Engineer: What surface does the binder cover, and what are the sequences?

Analyst: It covers a largely hydrophobic patch of helices and loops, edged with arginines, on a DNA-binding NarL/FixJ family response regulator from Actinomycetes. Every structure and outcome here is computed, not measured.

Engineer: The target sequence I have is: MIRVVIADDQVAVRTGLSLILDGAPDIDVVAEAGDGNEAVALARDLRPDVLVMDIRMPRKDGITATRELAGVTDVLIMTTFDLDEYVFGALHAGAAGFLLKSADSDALLQAVRTVARGEGMISPSVTRRLIRSFAERAPPARRRTAWTP

The starting 83-residue minibinder, our first incumbent, is: EEITLDDLLKGLRPELSPEEARRILKRPGGKRWRAEAEGESFVILRAPAPEDEDEDFDDLILYRRVGDDPDDLTPLYRRRIEN

Predicted structure:
């Protein structure tokens, strides 16, 4: 049984996520949090296999919460935006996985199961964004900087 | 965006020899992420920088998976990050 905590400040989002996750026979939603402080406290107390967590929450955002939970639980980040700073920041903080909130229910279930096995995963749209970030920060080739404008 | 994934990948430089990248991949510890985009498979690895005795830095390495062997990975990019 995969034990999950859901953290998102929007009640409608939490309800939707809980319905999907509790509908799976191998997943149990053991608690919900409305902000990052609650998420950290519940994860430390309950030690879930996976914390499904939004990035933008009041009082403590999901990146900060992820960093504080290193060694406590594996965090699956859910977001509506895959901006370079949020994705890289969550990766840097040690997030185990990344998924857009627009992902369908099968993608969510598969992501939770993957992270629960101790594996990291990054969804395709997030992957492309991350690769773009790497390419934009790569050092320029020396021949390009020499004389070809 | 109109830039293709192939064009983005061609712009990457690993700044690691393939041999160094394989050694890092074989070390215990570190965190791996499985990633896919447009039919391509990748692995991202975060591991302690090999020459950093103070452990202030990790390397973040992007690999392309080119075959069926999960350990047959080609390094594309390395970024050193602070812990």
């Amino acid at each position: 049984m995969i034990r999950v905590v859901i953290a998102d400040d929007q009640v409608a989002v939490r309800t939707g996520l809980s319905l999907i996750l509790d509908g799976a026979p191998d997943i149990d939603v053991v608690a919900e949090a409305g902000d990052g402080n609650e998420a950290v406290a519940l994860a430390r107390d309950l030690r879930p296999d996976v914390l499904v967590m939004d990035i933008r929450m009041p009082r403590k955002d999901g990146i900060t919460a992820t960093r504080e939970l290193a060694g406590v639980t594996d965090v699956l980040i859910m977001t509506t935006f895959d901006l370079d700073e949020y994705v890289f920041g969550a990766l840097h903080a040690g997030a185990a996985g990344f998924l857009l909130k627009s992902a369908d229910s099968d993608a969510l279930l598969q992501a939770v199961r993957t992270v629960a096995r101790g594996e990291g995963m990054i969804s395709p749209s997030v992957t492309r964004r991350l690769i773009r970030s790497f390419a934009e920060r790569a050092p320029p080739a020396r021949r390009r900087t020499a004389w070809t404008p | 965006e109109e830039i293709t994934l192939d064009d983005l990948l061609k712009g990457l430089r690993p700044e690691l020899s393939p041999e160094e990248a394989r050694r890092i991949l074989k070390r215990p510890g570190g965190k791996r992420w499985r990633a896919e985009a447009e039919g391509e498979s990748f692995v991202i690895l975060r591991a302690p920088a090999p020459e950093d005795e103070d452990e202030d830095f990790d390397d973040l390495i992007l690999y392309r998976r080119v075959g069926d062997d999960p350990d047959d990975l080609t390094p594309l990019y390395r970024r050193r990050i602070e812990n």

Any residue we number above 83 is the target's; the rest are the binder's. Before I order arginine in place of Glu36, does it hurt binding?

Analyst: Yes, predicted binding suffers. This first-strand position keeps its backbone hydrogen bond to Thr127, so the contacts don't explain the loss.

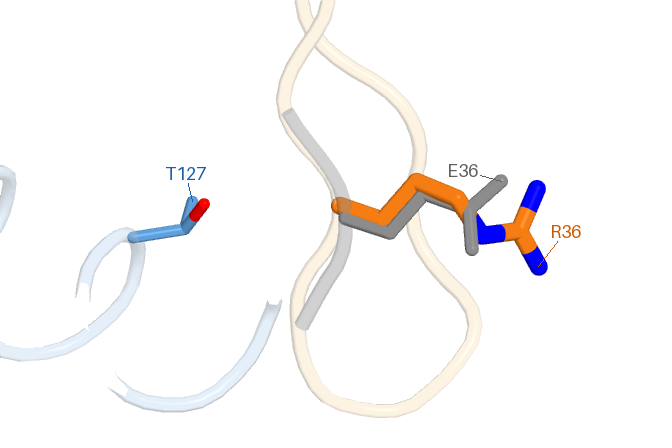
Arginine in place of Glu36 beside Thr127, with old side chains gray, new ones orange and target residues blue. Dashes in these pictures mark polar contacts in a single prediction; the text counts only contacts that most of the models share.

Engineer: True or false: phenylalanine in place of Leu12, with tyrosine in place of Glu36, boosts affinity.

Analyst: False; predicted affinity drops sharply. Leu12, in a loop, rests against Phe134 and Ala135. The mutant has no reliable pose, and neither aromatic can be singled out.

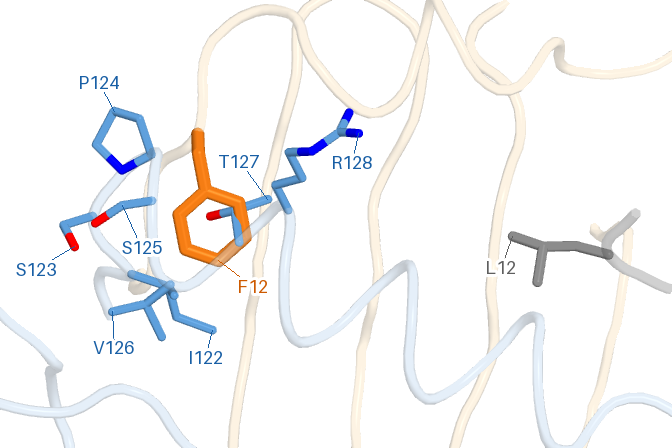
Phenylalanine in place of Leu12, overlaid on the earlier pose, with target residues Ile122 through Arg128.

Engineer: Does the mutant with histidine in place of Arg32 outperform the incumbent?

Analyst: No, it is predicted to underperform. Arg32 pairs its backbone with Gly120, whereas histidine only grazes that residue, suggesting that the first strand's pairing loosens.

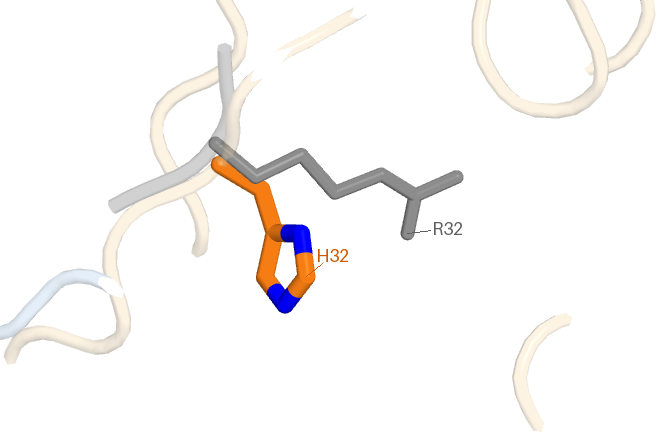
Histidine in place of Arg32, with no target residue near enough to draw.

Engineer: Say whether these help or hurt together: threonine in place of Trp33, methionine in place of Tyr77 and glutamate in place of Arg79.

Analyst: They hurt predicted binding. On the fourth strand, methionine keeps the Phe134 contact and glutamate forms a salt bridge with Arg137. But threonine loses tryptophan's packing against Leu91 and its hydrogen bond to the Ala95 backbone. That may be the cost, though no change is isolated.

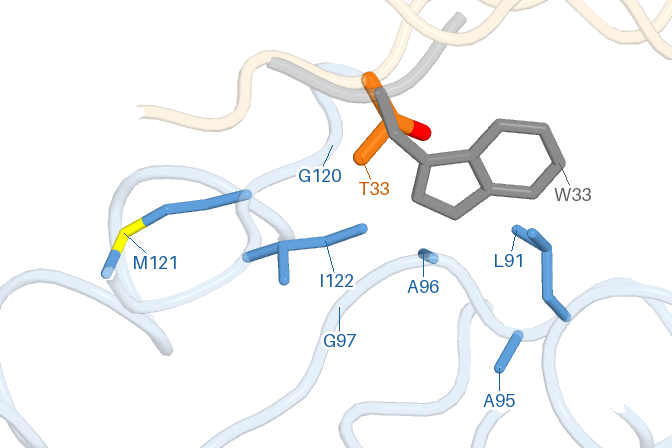
Threonine in place of Trp33, near Leu91, Ala95 and Gly120 through Ile122.

Engineer: What is the expected effect of arginine in place of Glu38?

Analyst: It is expected to diminish binding greatly. The loop glutamate forms a salt bridge with Arg128. Arginine sets two positive charges side by side, probably turning attraction into repulsion.

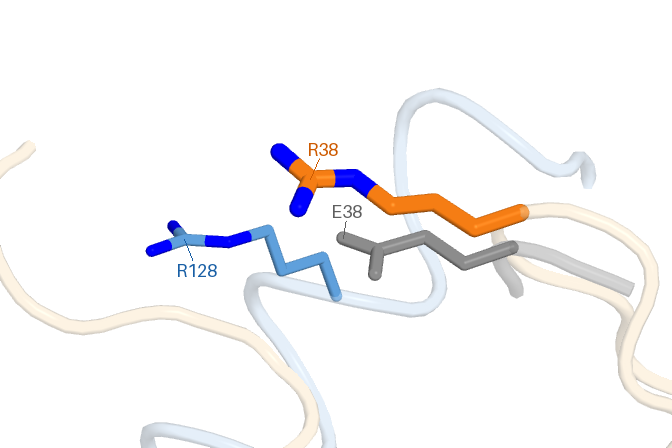
Arginine in place of Glu38, beside Arg128.

Engineer: Evaluate leucine in place of Ala37 with histidine in place of Leu62.

Analyst: Predicted affinity decreases steeply, and no trustworthy pose emerges. Ala37 sits against Thr127, and Leu62, on the third strand, against Phe134. Crowding at the first or polarity at the second could be responsible.

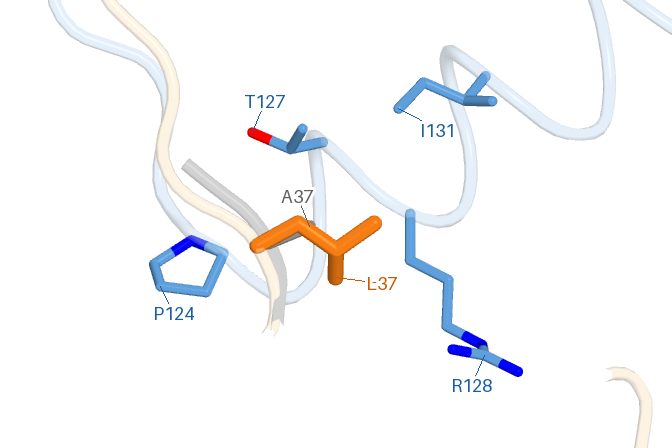
Leucine in place of Ala37, near Pro124, Thr127, Arg128 and Ile131.

Engineer: Before I order leucine in place of Arg46 with glutamate in place of Arg79, do they hurt binding?

Analyst: No, they are predicted to help, and this mutant becomes the incumbent. Position 46, on the second strand, trades a hydrogen bond to the His92 backbone for light contact with Leu91 and His92. Position 79 still lies against Phe88 but swaps a like-charge encounter with Arg137 for a salt bridge. That plausibly helps, although the changes share the credit.

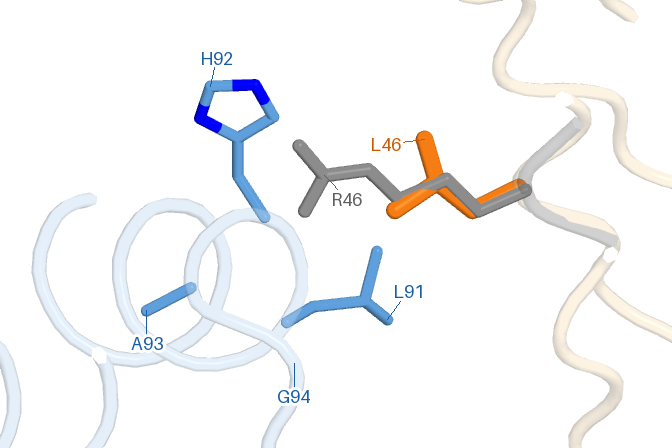
Leucine in place of Arg46, near Leu91 through Gly94.

Engineer: True or false: aspartate in place of Leu8 boosts affinity.

Analyst: True, predicted affinity goes up, and the change is carried forward. In the first helix, leucine simply leans on Arg132. Aspartate forms salt bridges with both Arg128 and Arg132, and the binder's residues 3 to 5 gain contacts with those arginines. An acid seems to suit this positive rim better.

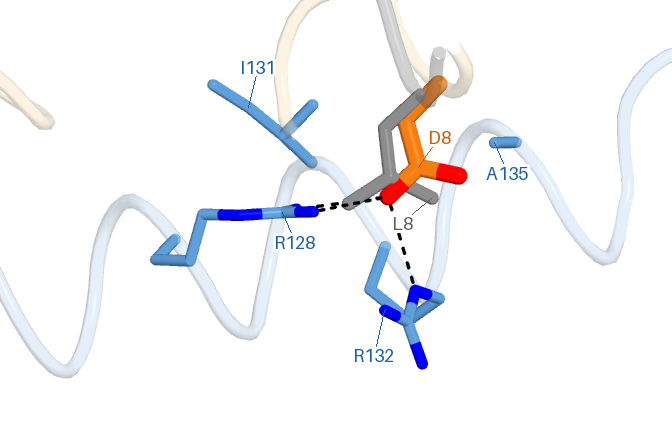
Aspartate in place of Leu8, with Arg128, Ile131, Arg132 and Ala135.

Engineer: Does the mutant with arginine in place of Gly11 outperform the incumbent?

Analyst: No, predicted performance is on par, so the incumbent stays. Glycine, in the first helix, brushes Ala138 and Pro139. Arginine lies against Ala135 and hydrogen-bonds to its backbone, but Ile44 loses Ile122, perhaps offsetting that.

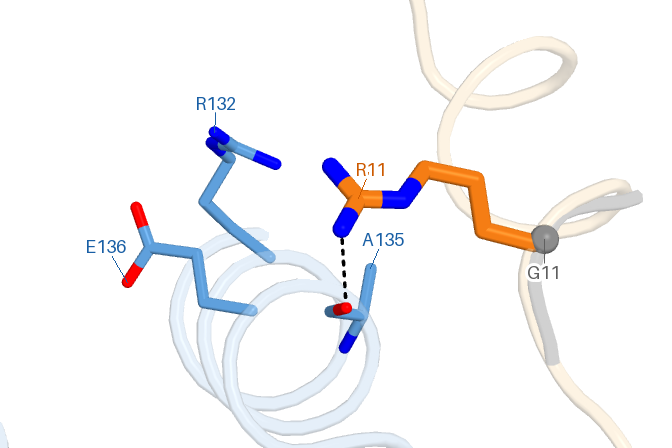
Arginine in place of Gly11, near Arg132, Ala135 and Glu136.

Engineer: Say whether tryptophan in place of Leu9, with glutamate in place of Leu62, helps or hurts.

Analyst: It hurts predicted binding badly, leaving no dependable pose. These leucines cover Ile131 and Phe134, respectively. Either extra bulk or a charge against that hydrophobic surface could be disruptive.

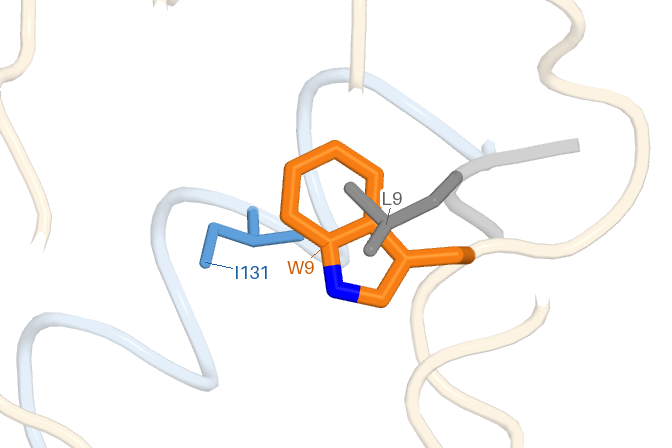
Tryptophan in place of Leu9, beside Ile131.

Engineer: What is the expected effect of tryptophan in place of Leu9 with tyrosine in place of Asp58?

Analyst: It is expected to diminish binding greatly. Tryptophan still reaches Ile131, but Thr4 and Asp8 lose their bonds to Arg128, as though the first helix shifts. Tyrosine, on the third strand, also gives up aspartate's hydrogen bond to His92. Tryptophan is suspect in both mutants, but never appears alone.

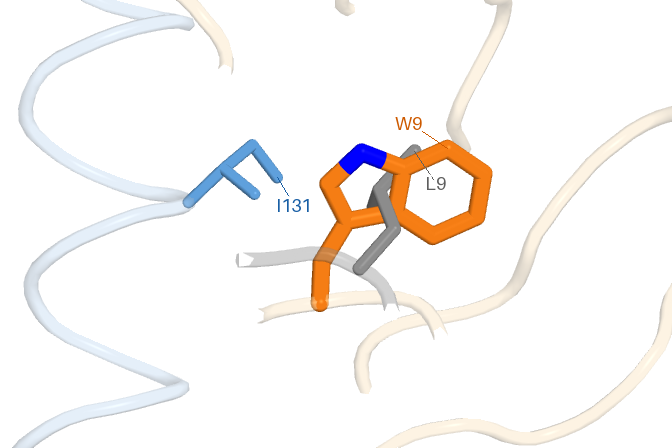
Tryptophan in place of Leu9, with Ile131.

Engineer: Evaluate tyrosine in place of Leu62 with arginine in place of Ile81.

Analyst: Predicted affinity decreases sharply. Arginine, on the fourth strand, keeps the His92 contact and adds a salt bridge to Glu85. Tyrosine still meets Phe134, but Leu60 no longer does. The larger ring may displace its neighbour, though the pair can't be separated.

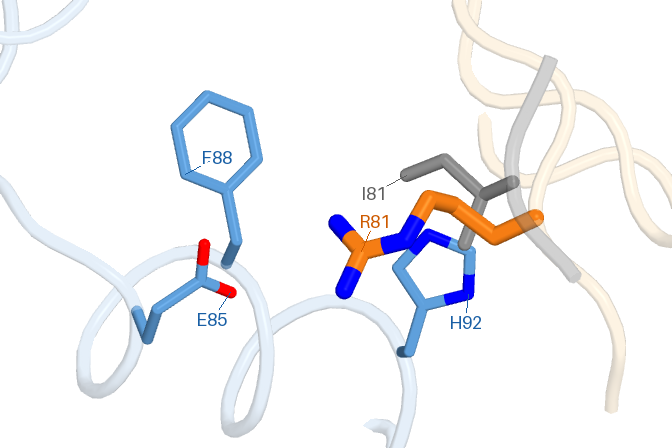
Arginine in place of Ile81, with Glu85, Phe88 and His92.

Engineer: Before I order asparagine in place of Arg34, proline in place of Glu55 and arginine in place of Glu82, do they hurt binding?

Analyst: No, they are predicted to be essentially neutral, and the incumbent stays. Position 34 keeps its backbone hydrogen bonds to Gly120 and Ile122. Loop position 55 makes no lasting contact, and position 82 only skims His92, before and after.

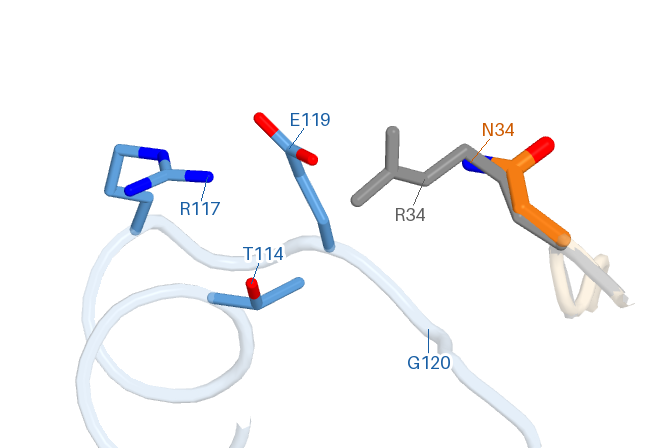
Asparagine in place of Arg34, near Thr114, Arg117, Glu119 and Gly120.

Engineer: True or false: valine in place of Glu36 boosts affinity.

Analyst: False; predicted affinity plunges, with no credible pose. The incumbent's glutamate only lightly touches Ile122 through Pro124 and Thr127, so contacts don't explain it. Still, every mutant that replaces it fares worse.

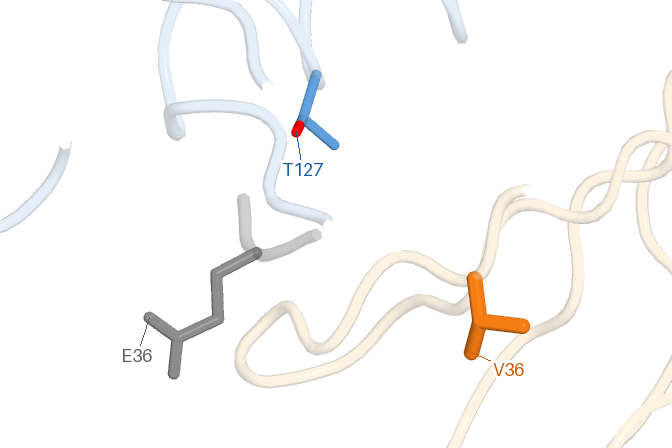
Valine in place of Glu36, overlaid on the earlier pose, beside Thr127.

Engineer: Does the mutant with threonine in place of Ile81 outperform the incumbent?

Analyst: No, predicted performance is on par, and it isn't adopted. Threonine keeps isoleucine's contact with His92 and adds a hydrogen bond, while Asp58 loses its own to that histidine. It looks like an even exchange.

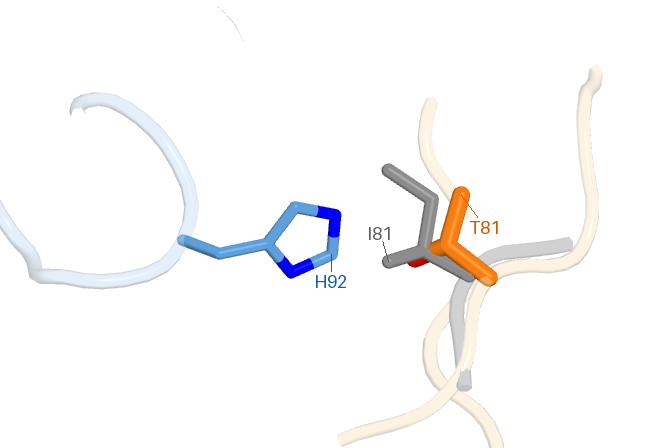
Threonine in place of Ile81, beside His92.

Engineer: Say whether these help or hurt together: arginine in place of Gly11, asparagine in place of Arg34 and threonine in place of Ile81.

Analyst: They help predicted binding, making a new incumbent, although each appeared earlier in a neutral mutant. Arg11 again bonds to the Ala135 backbone, and Asn34 preserves the strand pairing. Thr81 now hardly meets His92, and Asp58 loses its bond there. The contacts don't show why the combination wins.

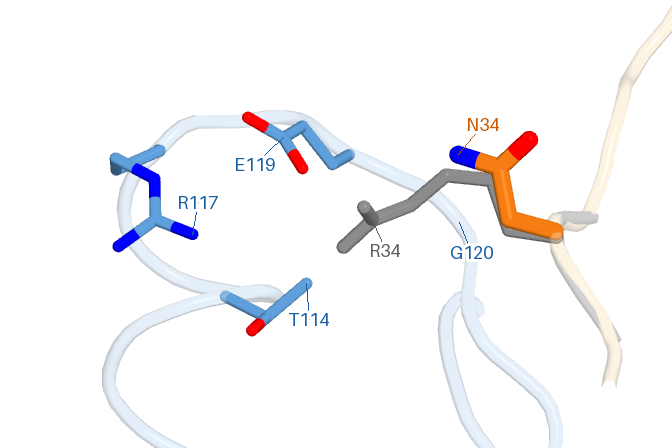
Asparagine in place of Arg34, with Thr114, Arg117, Glu119 and Gly120.

Engineer: What is the expected effect of glutamate in place of Ala35?

Analyst: It is expected to diminish binding greatly. Alanine fits against Thr127. Glutamate adds a hydrogen bond to the Ile122 backbone, but Trp33 loses its Ala95 bond and Phe98 contact, and Leu9 leaves Ile131. The longer, charged side chain probably pushes the interface out of position.

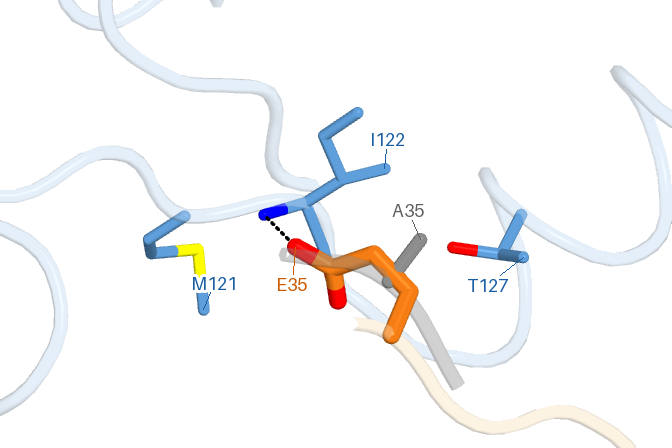
Glutamate in place of Ala35, with Met121, Ile122 and Thr127.

Engineer: Evaluate tryptophan in place of Phe42 with methionine in place of Glu79.

Analyst: Predicted affinity decreases steeply. Tryptophan, on the second strand, keeps Ile131 and adds Thr127. Methionine lies against Phe134 and Arg137 but forfeits the salt bridge, and Trp33 loses a hydrogen bond to Ala96. Lost charge pairing or added bulk could each contribute.

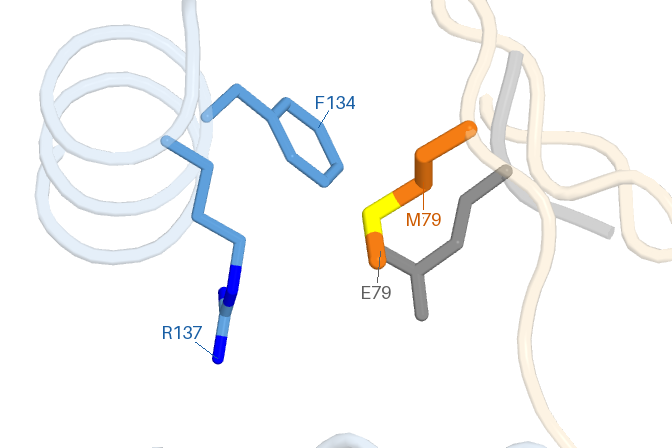
Methionine in place of Glu79, with Phe134 and Arg137.

Engineer: Which design is best overall?

Analyst: The incumbent carrying Asp8, Arg11, Asn34, Leu46, Glu79 and Thr81. It has a confidently modelled interface and is predicted to bind far better than the start.

Its sequence is: EEITLDDDLKRLRPELSPEEARRILKRPGGKRWNAEAEGESFVILLAPAPEDEDEDFDDLILYRRVGDDPDDLTPLYRERTEN

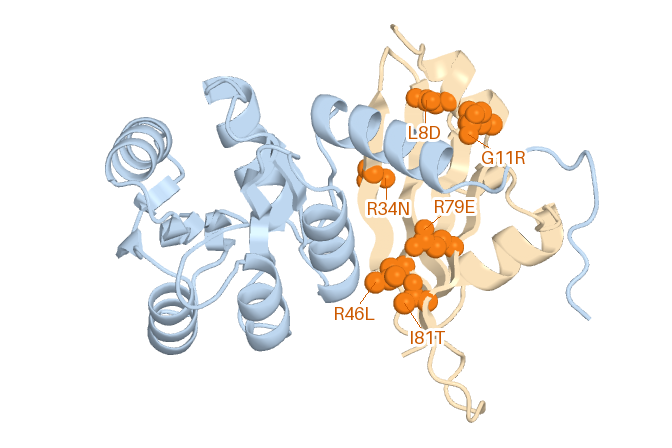
The final complex, with the target pale blue, the binder pale orange and side chains that differ from the start as orange spheres.

Engineer: What does this target want from a binder?

Analyst: The predictions favor a hydrophobic centre with an acidic rim. Leu5, Leu9 and Phe42 cover Ile131, while Leu12, Leu60, Leu62 and Tyr77 surround Phe134. Trp33 reaches Leu91 and Phe98, and the backbone at 34 pairs with Gly120 and Ile122. Around these, Asp8, Glu38 and Glu79 answer Arg128, Arg132 and Arg137.

They also favor keeping Arg32, Glu36 and a small side chain at 35, while positions 11, 34 and 81 tolerate change. They disfavor positive charge facing the target's arginines and, on evidence from combined changes only, extra bulk at 9, 12, 37 or 42 and polar or larger residues at 62. A new hydrogen bond or salt bridge seems to count for little when the surrounding packing slips.